Mutating a minibinder against DsbA

The target is thiol:disulfide interchange protein DsbA from Burkholderiaceae.

Target sequence: MIHWTKGWKVPAISASVGALIAVGVAGWMHPNGDYKRTDTGYDLAQTRSVLATATASERNVVVDYFYYGCPHCRAFEPMLEVWAKQLGPTVILKRVPVTGGRPELAREAALFNALDSLGAIPRLQEAAFQAVARKADFPASDHDLAEWAREEGIEAQRLVDAYHAPDMLERIDAGDKAFRAMDLSAVPAIAVRGRWIVTPATAGSIEGMVGAMTGALGAAESPGS

Starting binder: MELIRRLLESDDPEEWKRLLSQVPPEDFREFMRELREAAGDLGDEEKYRELFDIFLEVVYEYFRNGGGGNSRFYFRFRIR

Here is the predicted structure of the unmutated complex.
Amino acid sequence: MIHWTKGWKVPAISASVGALIAVGVAGWMHPNGDYKRTDTGYDLAQTRSVLATATASERNVVVDYFYYGCPHCRAFEPMLEVWAKQLGPTVILKRVPVTGGRPELAREAALFNALDSLGAIPRLQEAAFQAVARKADFPASDHDLAEWAREEGIEAQRLVDAYHAPDMLERIDAGDKAFRAMDLSAVPAIAVRGRWIVTPATAGSIEGMVGAMTGALGAAESPGS
Amino acid sequence: MELIRRLLESDDPEEWKRLLSQVPPEDFREFMRELREAAGDLGDEEKYRELFDIFLEVVYEYFRNGGGGNSRFYFRFRIR
Repeated sequence: MIHWTKGWKVPAISASVGALIAVGVAGWMHPNGDYKRTDTGYDLAQTRSVLATATASERNVVVDYFYYGCPHCRAFEPMLEVWAKQLGPTVILKRVPVTGGRPELAREAALFNALDSLGAIPRLQEAAFQAVARKADFPASDHDLAEWAREEGIEAQRLVDAYHAPDMLERIDAGDKAFRAMDLSAVPAIAVRGRWIVTPATAGSIEGMVGAMTGALGAAESPGS
Repeated sequence: MELIRRLLESDDPEEWKRLLSQVPPEDFREFMRELREAAGDLGDEEKYRELFDIFLEVVYEYFRNGGGGNSRFYFRFRIR
């Protein structure tokens, strides 16, 4: 018997906010519907509704599902950053790494979660994309982490400790469960206000995603326009 | 049976994988916290990091064998 058989707890930090995203996503419906634009300039029927089990508490949250080794995710990242910056603090951008149960992507997810716990994602998200693009097995060791941390201006031991945090596997599992609940097999995928899923397929292209995200954001706020 | 004691007493990576596979996802956080404490009490933070790295890999095996379905078909990311 394991000494701690008590119930699993969602990790802390405004990780409760991350957990709120995971809870909301985990409760979403999985229809086999097509993604279509709406009459508001984007066909939101292609943006699959996932609110059947989600709560209104997620109405200002946008979630980016990604992995660092994903070329489309890397290409989209600058557009996502510009889009989020233009919206300012009224919208909360969350990023959730996904692994699909692949060990190499679990290391990438641990890297993201470590940087996030240190508050480093606003500064280092693109650098992390570049690190994995240069070396597909990054981070392959504590030494890799420590060297990269020094290059990027993070105290090396802080990054190594954050990577090995006791809640890491729980966070990775929650992200994969949330993504699996959407019954999708591709990234980048953007969940807008816990209601709409935007992908390159539903938007027609990676470049079209920001317009579709803007349309989805407006629809969620405008009950009858 | 005390799973943490067995992990800390073993040096066999295949036994580590088998033992870590028994930890259900709802227990991950508390299990890893106790493992870190136990390894730290022995002055062996390196052992904790080794077990962590194996556990990170075993998350893949858990998804394949019972927690998330077959990993070969779990989902495939499309490569452009």

All the structures and binding effects here are computed predictions, not measurements.

1. p.Arg29Gly + p.Met32Leu + p.Phe52Tyr + p.Tyr60Lys versus the starting binder: a large predicted advantage to the start. Originally, binder Arg29 lies against target Asp167 and Glu170, Met32 against Pro166, Phe52 against Tyr163, His164 and Met168, and Tyr60 against Gly101, Arg102 and Pro103. The variant can't be placed reliably on the target, and no single mutation can be blamed.

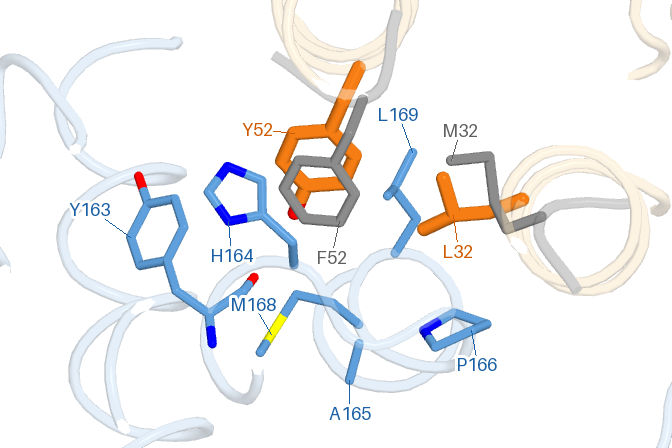
p.Phe52Tyr + p.Met32Leu overlaid on the earlier pose near target Tyr163, His164, Pro166 and Met168, with old side chains gray, new ones orange and target residues blue. The close-ups each come from a single predicted structure, whose polar contacts are dashed; the text goes by what most predictions agree on, which may be fewer bonds.

2. p.Tyr60Ala is predicted to be strongly favorable for binding. On binder helix 4, alanine keeps the contact with target Pro103 but gives up Gly101 and Arg102. The pose shifts: binder Val59 reaches target Asp173, binder Phe63 reaches Gly100 and Arg180, and binder Asp53 leaves the like-charged Asp142, losing its hydrogen bond to His164. My inference is that the tyrosine ring obstructed a better fit. This becomes the running best.

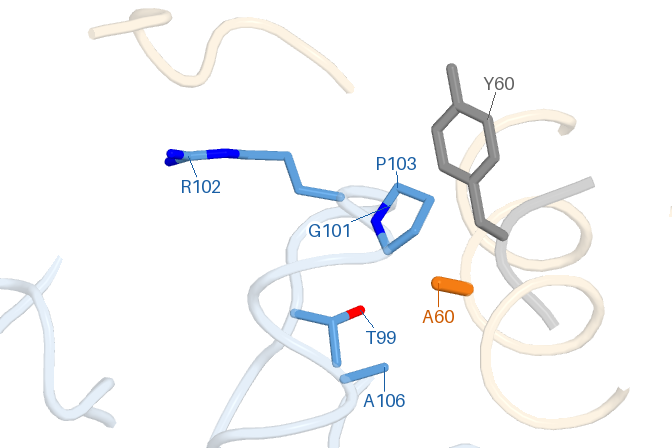
p.Tyr60Ala beside target Gly101, Arg102 and Pro103.

3. The p.Ala60Ile variant's predicted affinity sinks below the running best. Isoleucine adds target Thr99, Gly101, Arg102 and Ala106 to the Pro103 contact, but binder Phe52, Leu56 and Glu57 lose target Leu169, Arg107 and Pro103, respectively. A beta-branched side chain may wedge the helix out of position, so Ala60 stays.

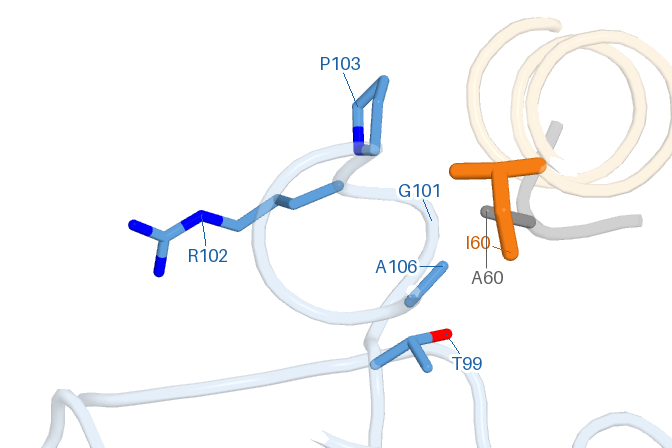
p.Ala60Ile with target Thr99, Gly101, Arg102, Pro103 and Ala106.

4. If I had to sum up the prediction for p.Phe28Trp + p.Phe73Tyr + p.Phe75Trp + p.Ile79Phe in a word, it'd be better. On binder helix 3, Trp28 keeps target Leu169 and Asp173 but drops Glu170. On helix 5, Trp75 trades target Gly100 for Ser185, while Tyr73 and Phe79 find Arg180 and His72 from positions that had no steady partner. Larger aromatics may cover more surface, though the credit can't be divided. All four carry forward.

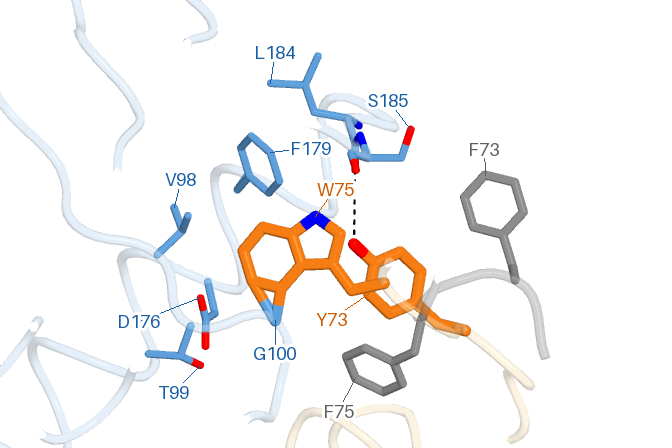
p.Phe75Trp + p.Phe73Tyr near target Gly100, Phe179 and Ser185.

5. p.Phe63Tyr versus the running best: the modelled advantage goes to the running best. Binder Phe63 now rests on target Asp176, Lys177 and Arg180. Tyrosine keeps Asp176 and hydrogen-bonds to the side chain and backbone of Asp173, but loses Lys177 and Arg180. Those bonds apparently don't repay the lost packing and the cost of stripping water from polar groups.

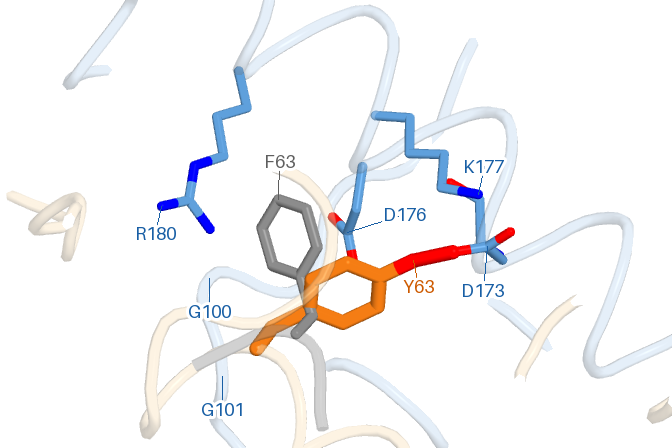
p.Phe63Tyr among target Asp173, Asp176, Lys177 and Arg180.

6. p.Tyr48Ser + p.Trp75Met + p.Arg76Ile + p.Phe79Thr computes as strongly unfavorable against this target. No dependable binding mode emerges. In the running best, binder Tyr48 leans on target His164 and hydrogen-bonds to its backbone, Trp75 meets Ser185, Arg76 grazes that same serine, and Phe79 meets His72. Removing three aromatics together plausibly costs too much packing.

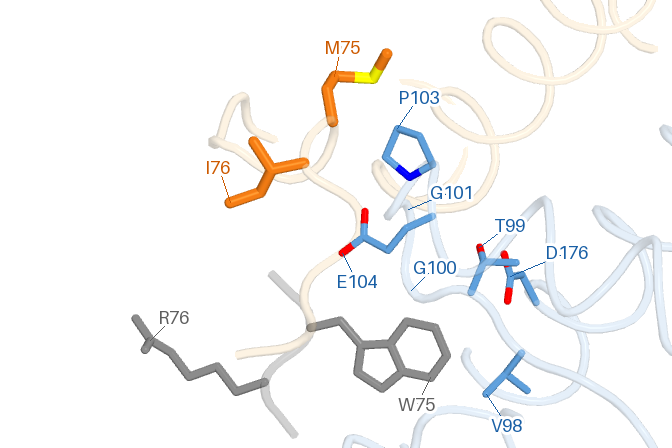
p.Trp75Met + p.Arg76Ile overlaid on the earlier pose near target Val98, Thr99 and Gly100.

7. The p.Arg78Lys variant's affinity is expected to stay about level with the running best. Binder Arg78 has no consistent partner. In a shifted pose, Lys78 makes a backbone-to-backbone hydrogen bond with target Ser185, while binder Phe77 and Phe79 pick up target Gly100 and Tyr67. The contacts don't explain why no gain follows. Arg78 stays.

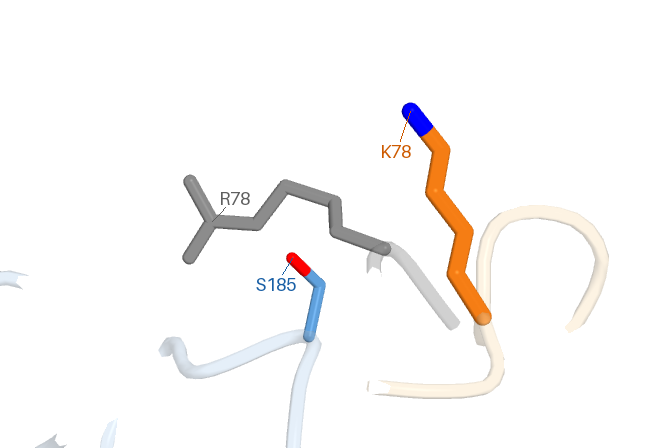
p.Arg78Lys beside target Ser185, with the old binder overlaid on the new pose.

8. In a word, the prediction for p.Ala60Leu is neutral. Binder Ala60 currently touches target Gly101 and Pro103, and leucine adds Ala106. As the pose shifts, binder Arg33 gains target Pro166 and Phe77 gains Val98 and Thr99, while Trp28 loses Leu169 and Leu56 loses Arg107. Leucine branches farther from the backbone than isoleucine, so I suspect shape matters here as well as size. Ala60 is kept.

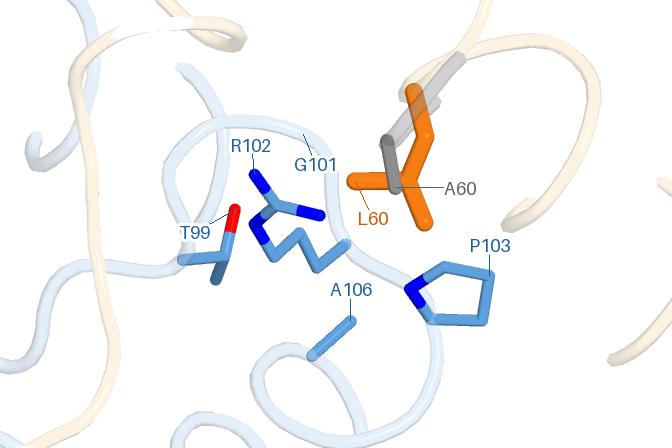
p.Ala60Leu next to target Gly101, Pro103 and Ala106.

9. p.Arg49Lys + p.Ala60Phe + p.Arg78Phe + p.Arg80Asn versus the running best: predicted binding favors the running best by a wide margin. Binder Lys49 keeps target His164 but lacks arginine's salt bridge to Asp142. Phe60 spreads onto target Thr99, Arg102 and Ala106, and binder Arg64 loses Gly101. Binder positions 78 and 80 have no steady contact either way. The lost bridge and the restored ring are my suspects, though neither is isolated.

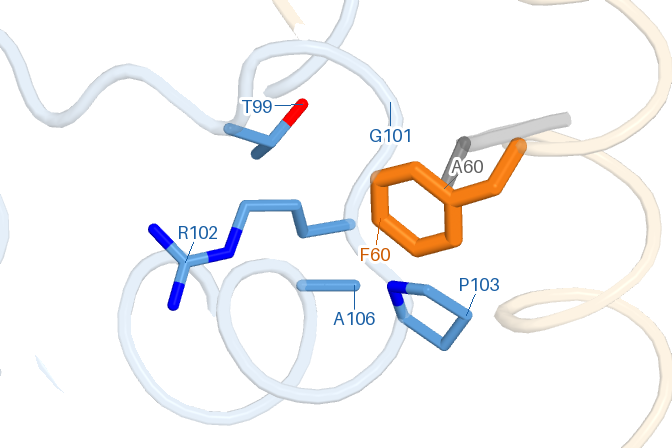
p.Ala60Phe with target Thr99, Gly101, Arg102, Pro103 and Ala106.

10. p.Arg36Glu + p.Ala60Leu + p.Glu61Arg + p.Arg78Asn is modelled as highly unfavorable for binding. Binder position 36 still contacts target Pro166, position 61 loses a faint touch on Gly101, and Asn78 just brushes Ser185. Leu60 meets target Gly101, Pro103 and Ala106, and this time Arg102 too. Leucine alone is neutral, which implicates the other mutations or the combination, but these modest contact changes don't explain so large a drop.

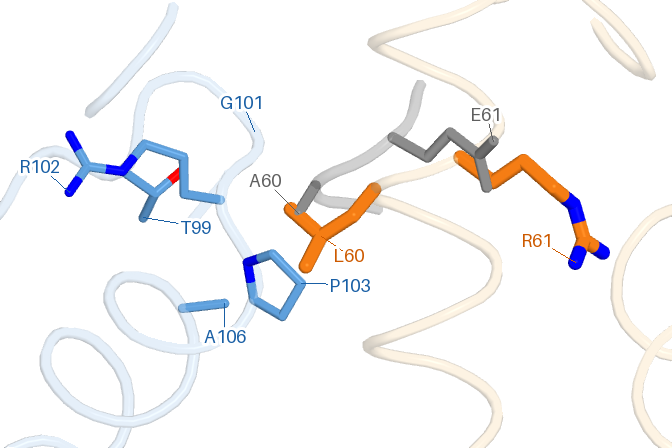
p.Ala60Leu + p.Glu61Arg near target Gly101, Arg102 and Pro103.

11. The p.Leu56Phe variant's computed affinity falls below the running best. Binder Leu56, on helix 4, sits among target Ala106, Arg107 and Leu169. Phenylalanine keeps these and extends to Ala110, Tyr163 and Ile172. The patch is largely hydrophobic, but a rigid ring may fit it less comfortably, however much it touches.

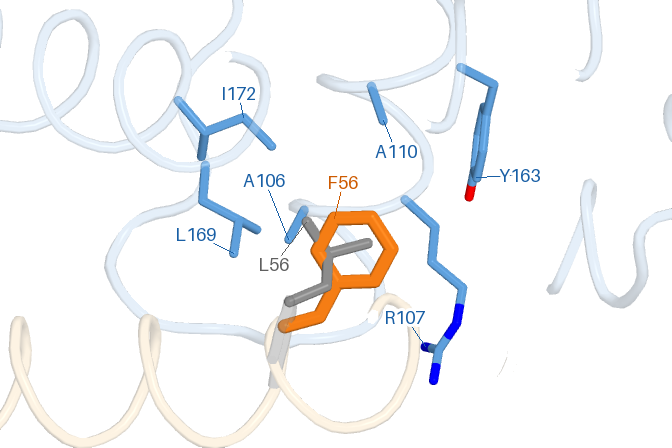
p.Leu56Phe among target Ala106, Arg107, Ala110, Tyr163, Leu169 and Ile172.

12. My short verdict on p.Arg49Ser + p.Phe52Leu + p.Phe63Trp + p.Arg80Phe: predicted to be much worse. Serine can't reproduce binder Arg49's salt bridge with target Asp142, and leucine removes the ring lying against target Tyr163, His164 and Met168. Tryptophan adds bulk at binder position 63, while Arg80 has no steady contact to lose. With no trustworthy model of the complex, the cause stays open.

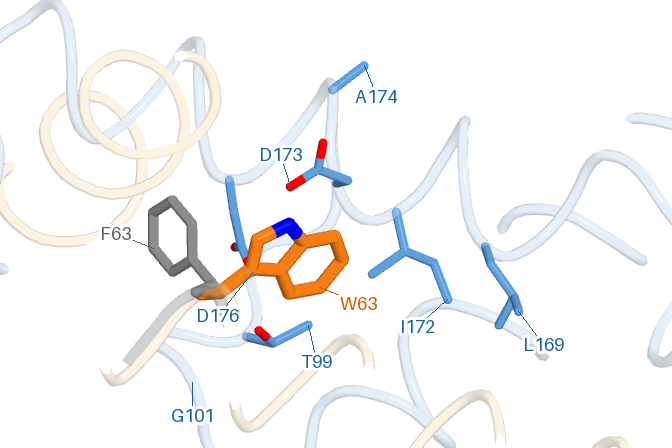
p.Phe63Trp overlaid on the earlier pose near target Ile172, Asp173 and Asp176.

13. p.Asp53Asn versus the running best: roughly a tie in predicted binding. Binder Asp53 is again close to target Asp142 in the running best, and asparagine replaces that like-charge pairing with hydrogen bonds to target Asp142 and His164. The chemistry looks tidier, but perhaps water already screens the repulsion. Asp53 stays.

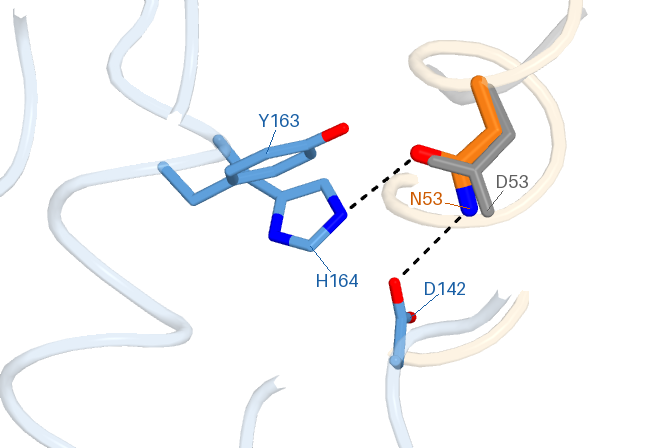
p.Asp53Asn beside target Asp142, Tyr163 and His164.

14. p.Arg29Asp + p.Arg49Asp + p.Leu56Phe + p.Trp75Phe is predicted to be very unfavorable against DsbA. The variant finds no convincing placement. Binder Arg29 and Arg49 form salt bridges with target Glu170 and Asp142, so aspartates would likely turn attraction into repulsion. Phe56 is already detrimental alone, and the effect of a smaller ring beside target Ser185 is unknown.

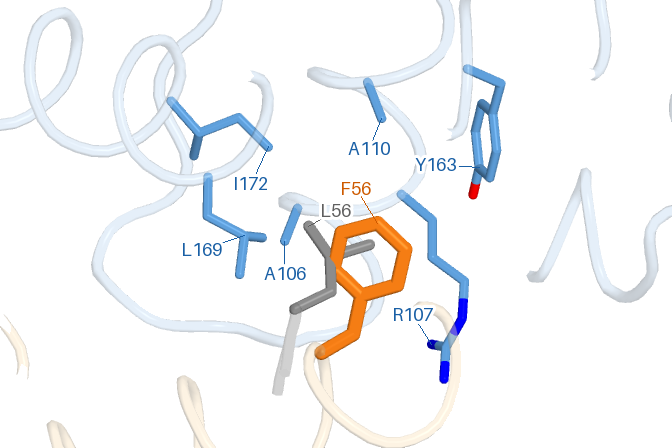
p.Leu56Phe with target Ala106, Arg107, Tyr163 and Leu169.

15. The p.Arg33Tyr variant's modelled affinity holds about level with the running best. On binder helix 3, Arg33 only skims target Pro166, whereas tyrosine settles against it. Aromatic rings often pair well with proline, but this contact seems to add little, and it isn't carried forward.

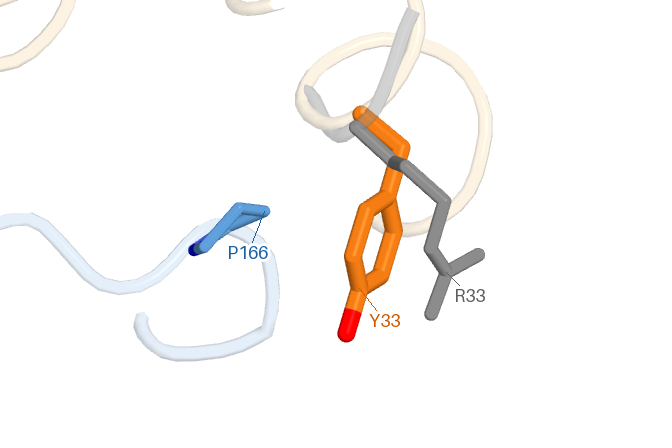
p.Arg33Tyr next to target Pro166.

16. One word for the computed effect of p.Arg80Glu: neutral. The binder's terminal arginine has no lasting contact, and glutamate makes only glancing ones with target Tyr67, Cys70 and Pro71. This end is probably too loosely engaged for the charge reversal to matter, and Arg80 stays.

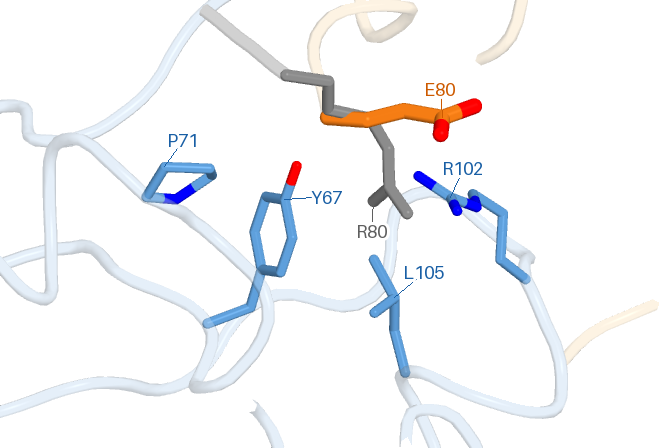
p.Arg80Glu near target Tyr67 and Pro71.

17. p.Phe63Ile versus the running best: predicted advantage to the variant. Binder Ile63 keeps target Asp176 and exchanges Lys177 and Arg180 for Gly101 and Asp173. Tyrosine also reaches Asp173 yet fares worse, so I infer that a compact aliphatic group suits the space between the target's loop and helix better than a ring. The mutation is kept.

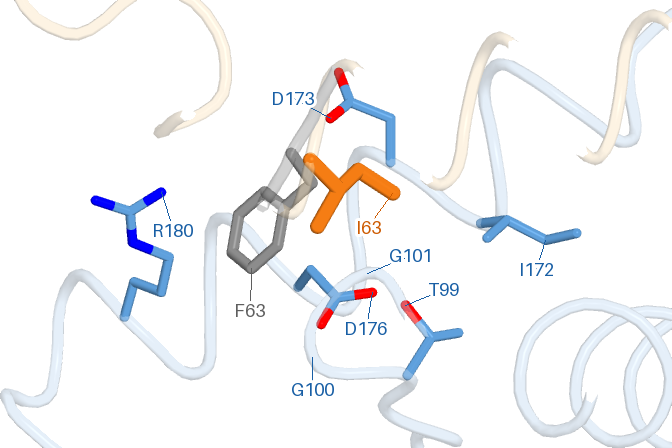
p.Phe63Ile among target Gly101, Asp173, Asp176 and Arg180.

The best design overall carries p.Phe28Trp + p.Tyr60Ala + p.Phe63Ile + p.Phe73Tyr + p.Phe75Trp + p.Ile79Phe. It is predicted to bind far better than the start, with a confidently modelled interface.

Final binder: MELIRRLLESDDPEEWKRLLSQVPPEDWREFMRELREAAGDLGDEEKYRELFDIFLEVVAEYIRNGGGGNSRYYWRFRFR

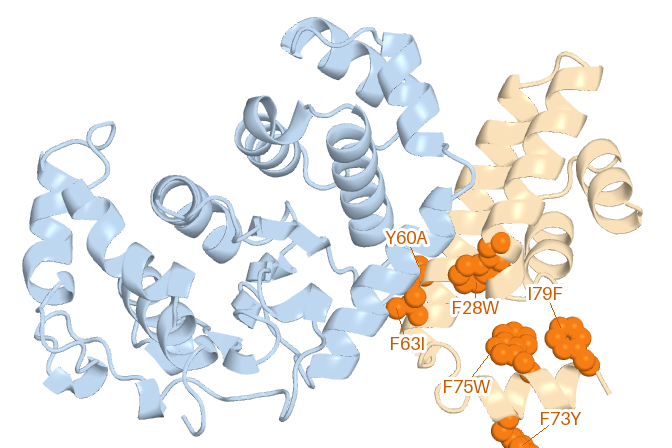
The final complex, with the target pale blue, the binder pale orange and side chains that differ from the start as orange spheres.

The predictions favor an interface carried by binder helices 3 and 4. Hydrophobic Trp28, Met32, Phe52, Phe55, Leu56 and Val59 gather around target Leu169. Around that core, binder Arg29 and Arg49 pair with target Glu170 and Asp142, while binder Tyr48 and Arg64 hydrogen-bond to the target backbone at His164 and Gly101.

The clearest predicted preferences are on binder helix 4: leucine over phenylalanine at 56, alanine at 60 with leucine tolerated, and isoleucine over phenylalanine or tyrosine at 63. The aromatics at 28, 73, 75 and 79 are supported only as a group, and the last three aren't among the final model's main contacts.

I'd avoid rings at 56, 60 and 63, and isoleucine at 60. I'd also leave binder Arg29, Tyr48, Arg49 and Phe52 alone, although that evidence comes from combined mutations. Finally, don't count on an extra contact or hydrogen bond, since several variants gain one with no improvement in predicted binding.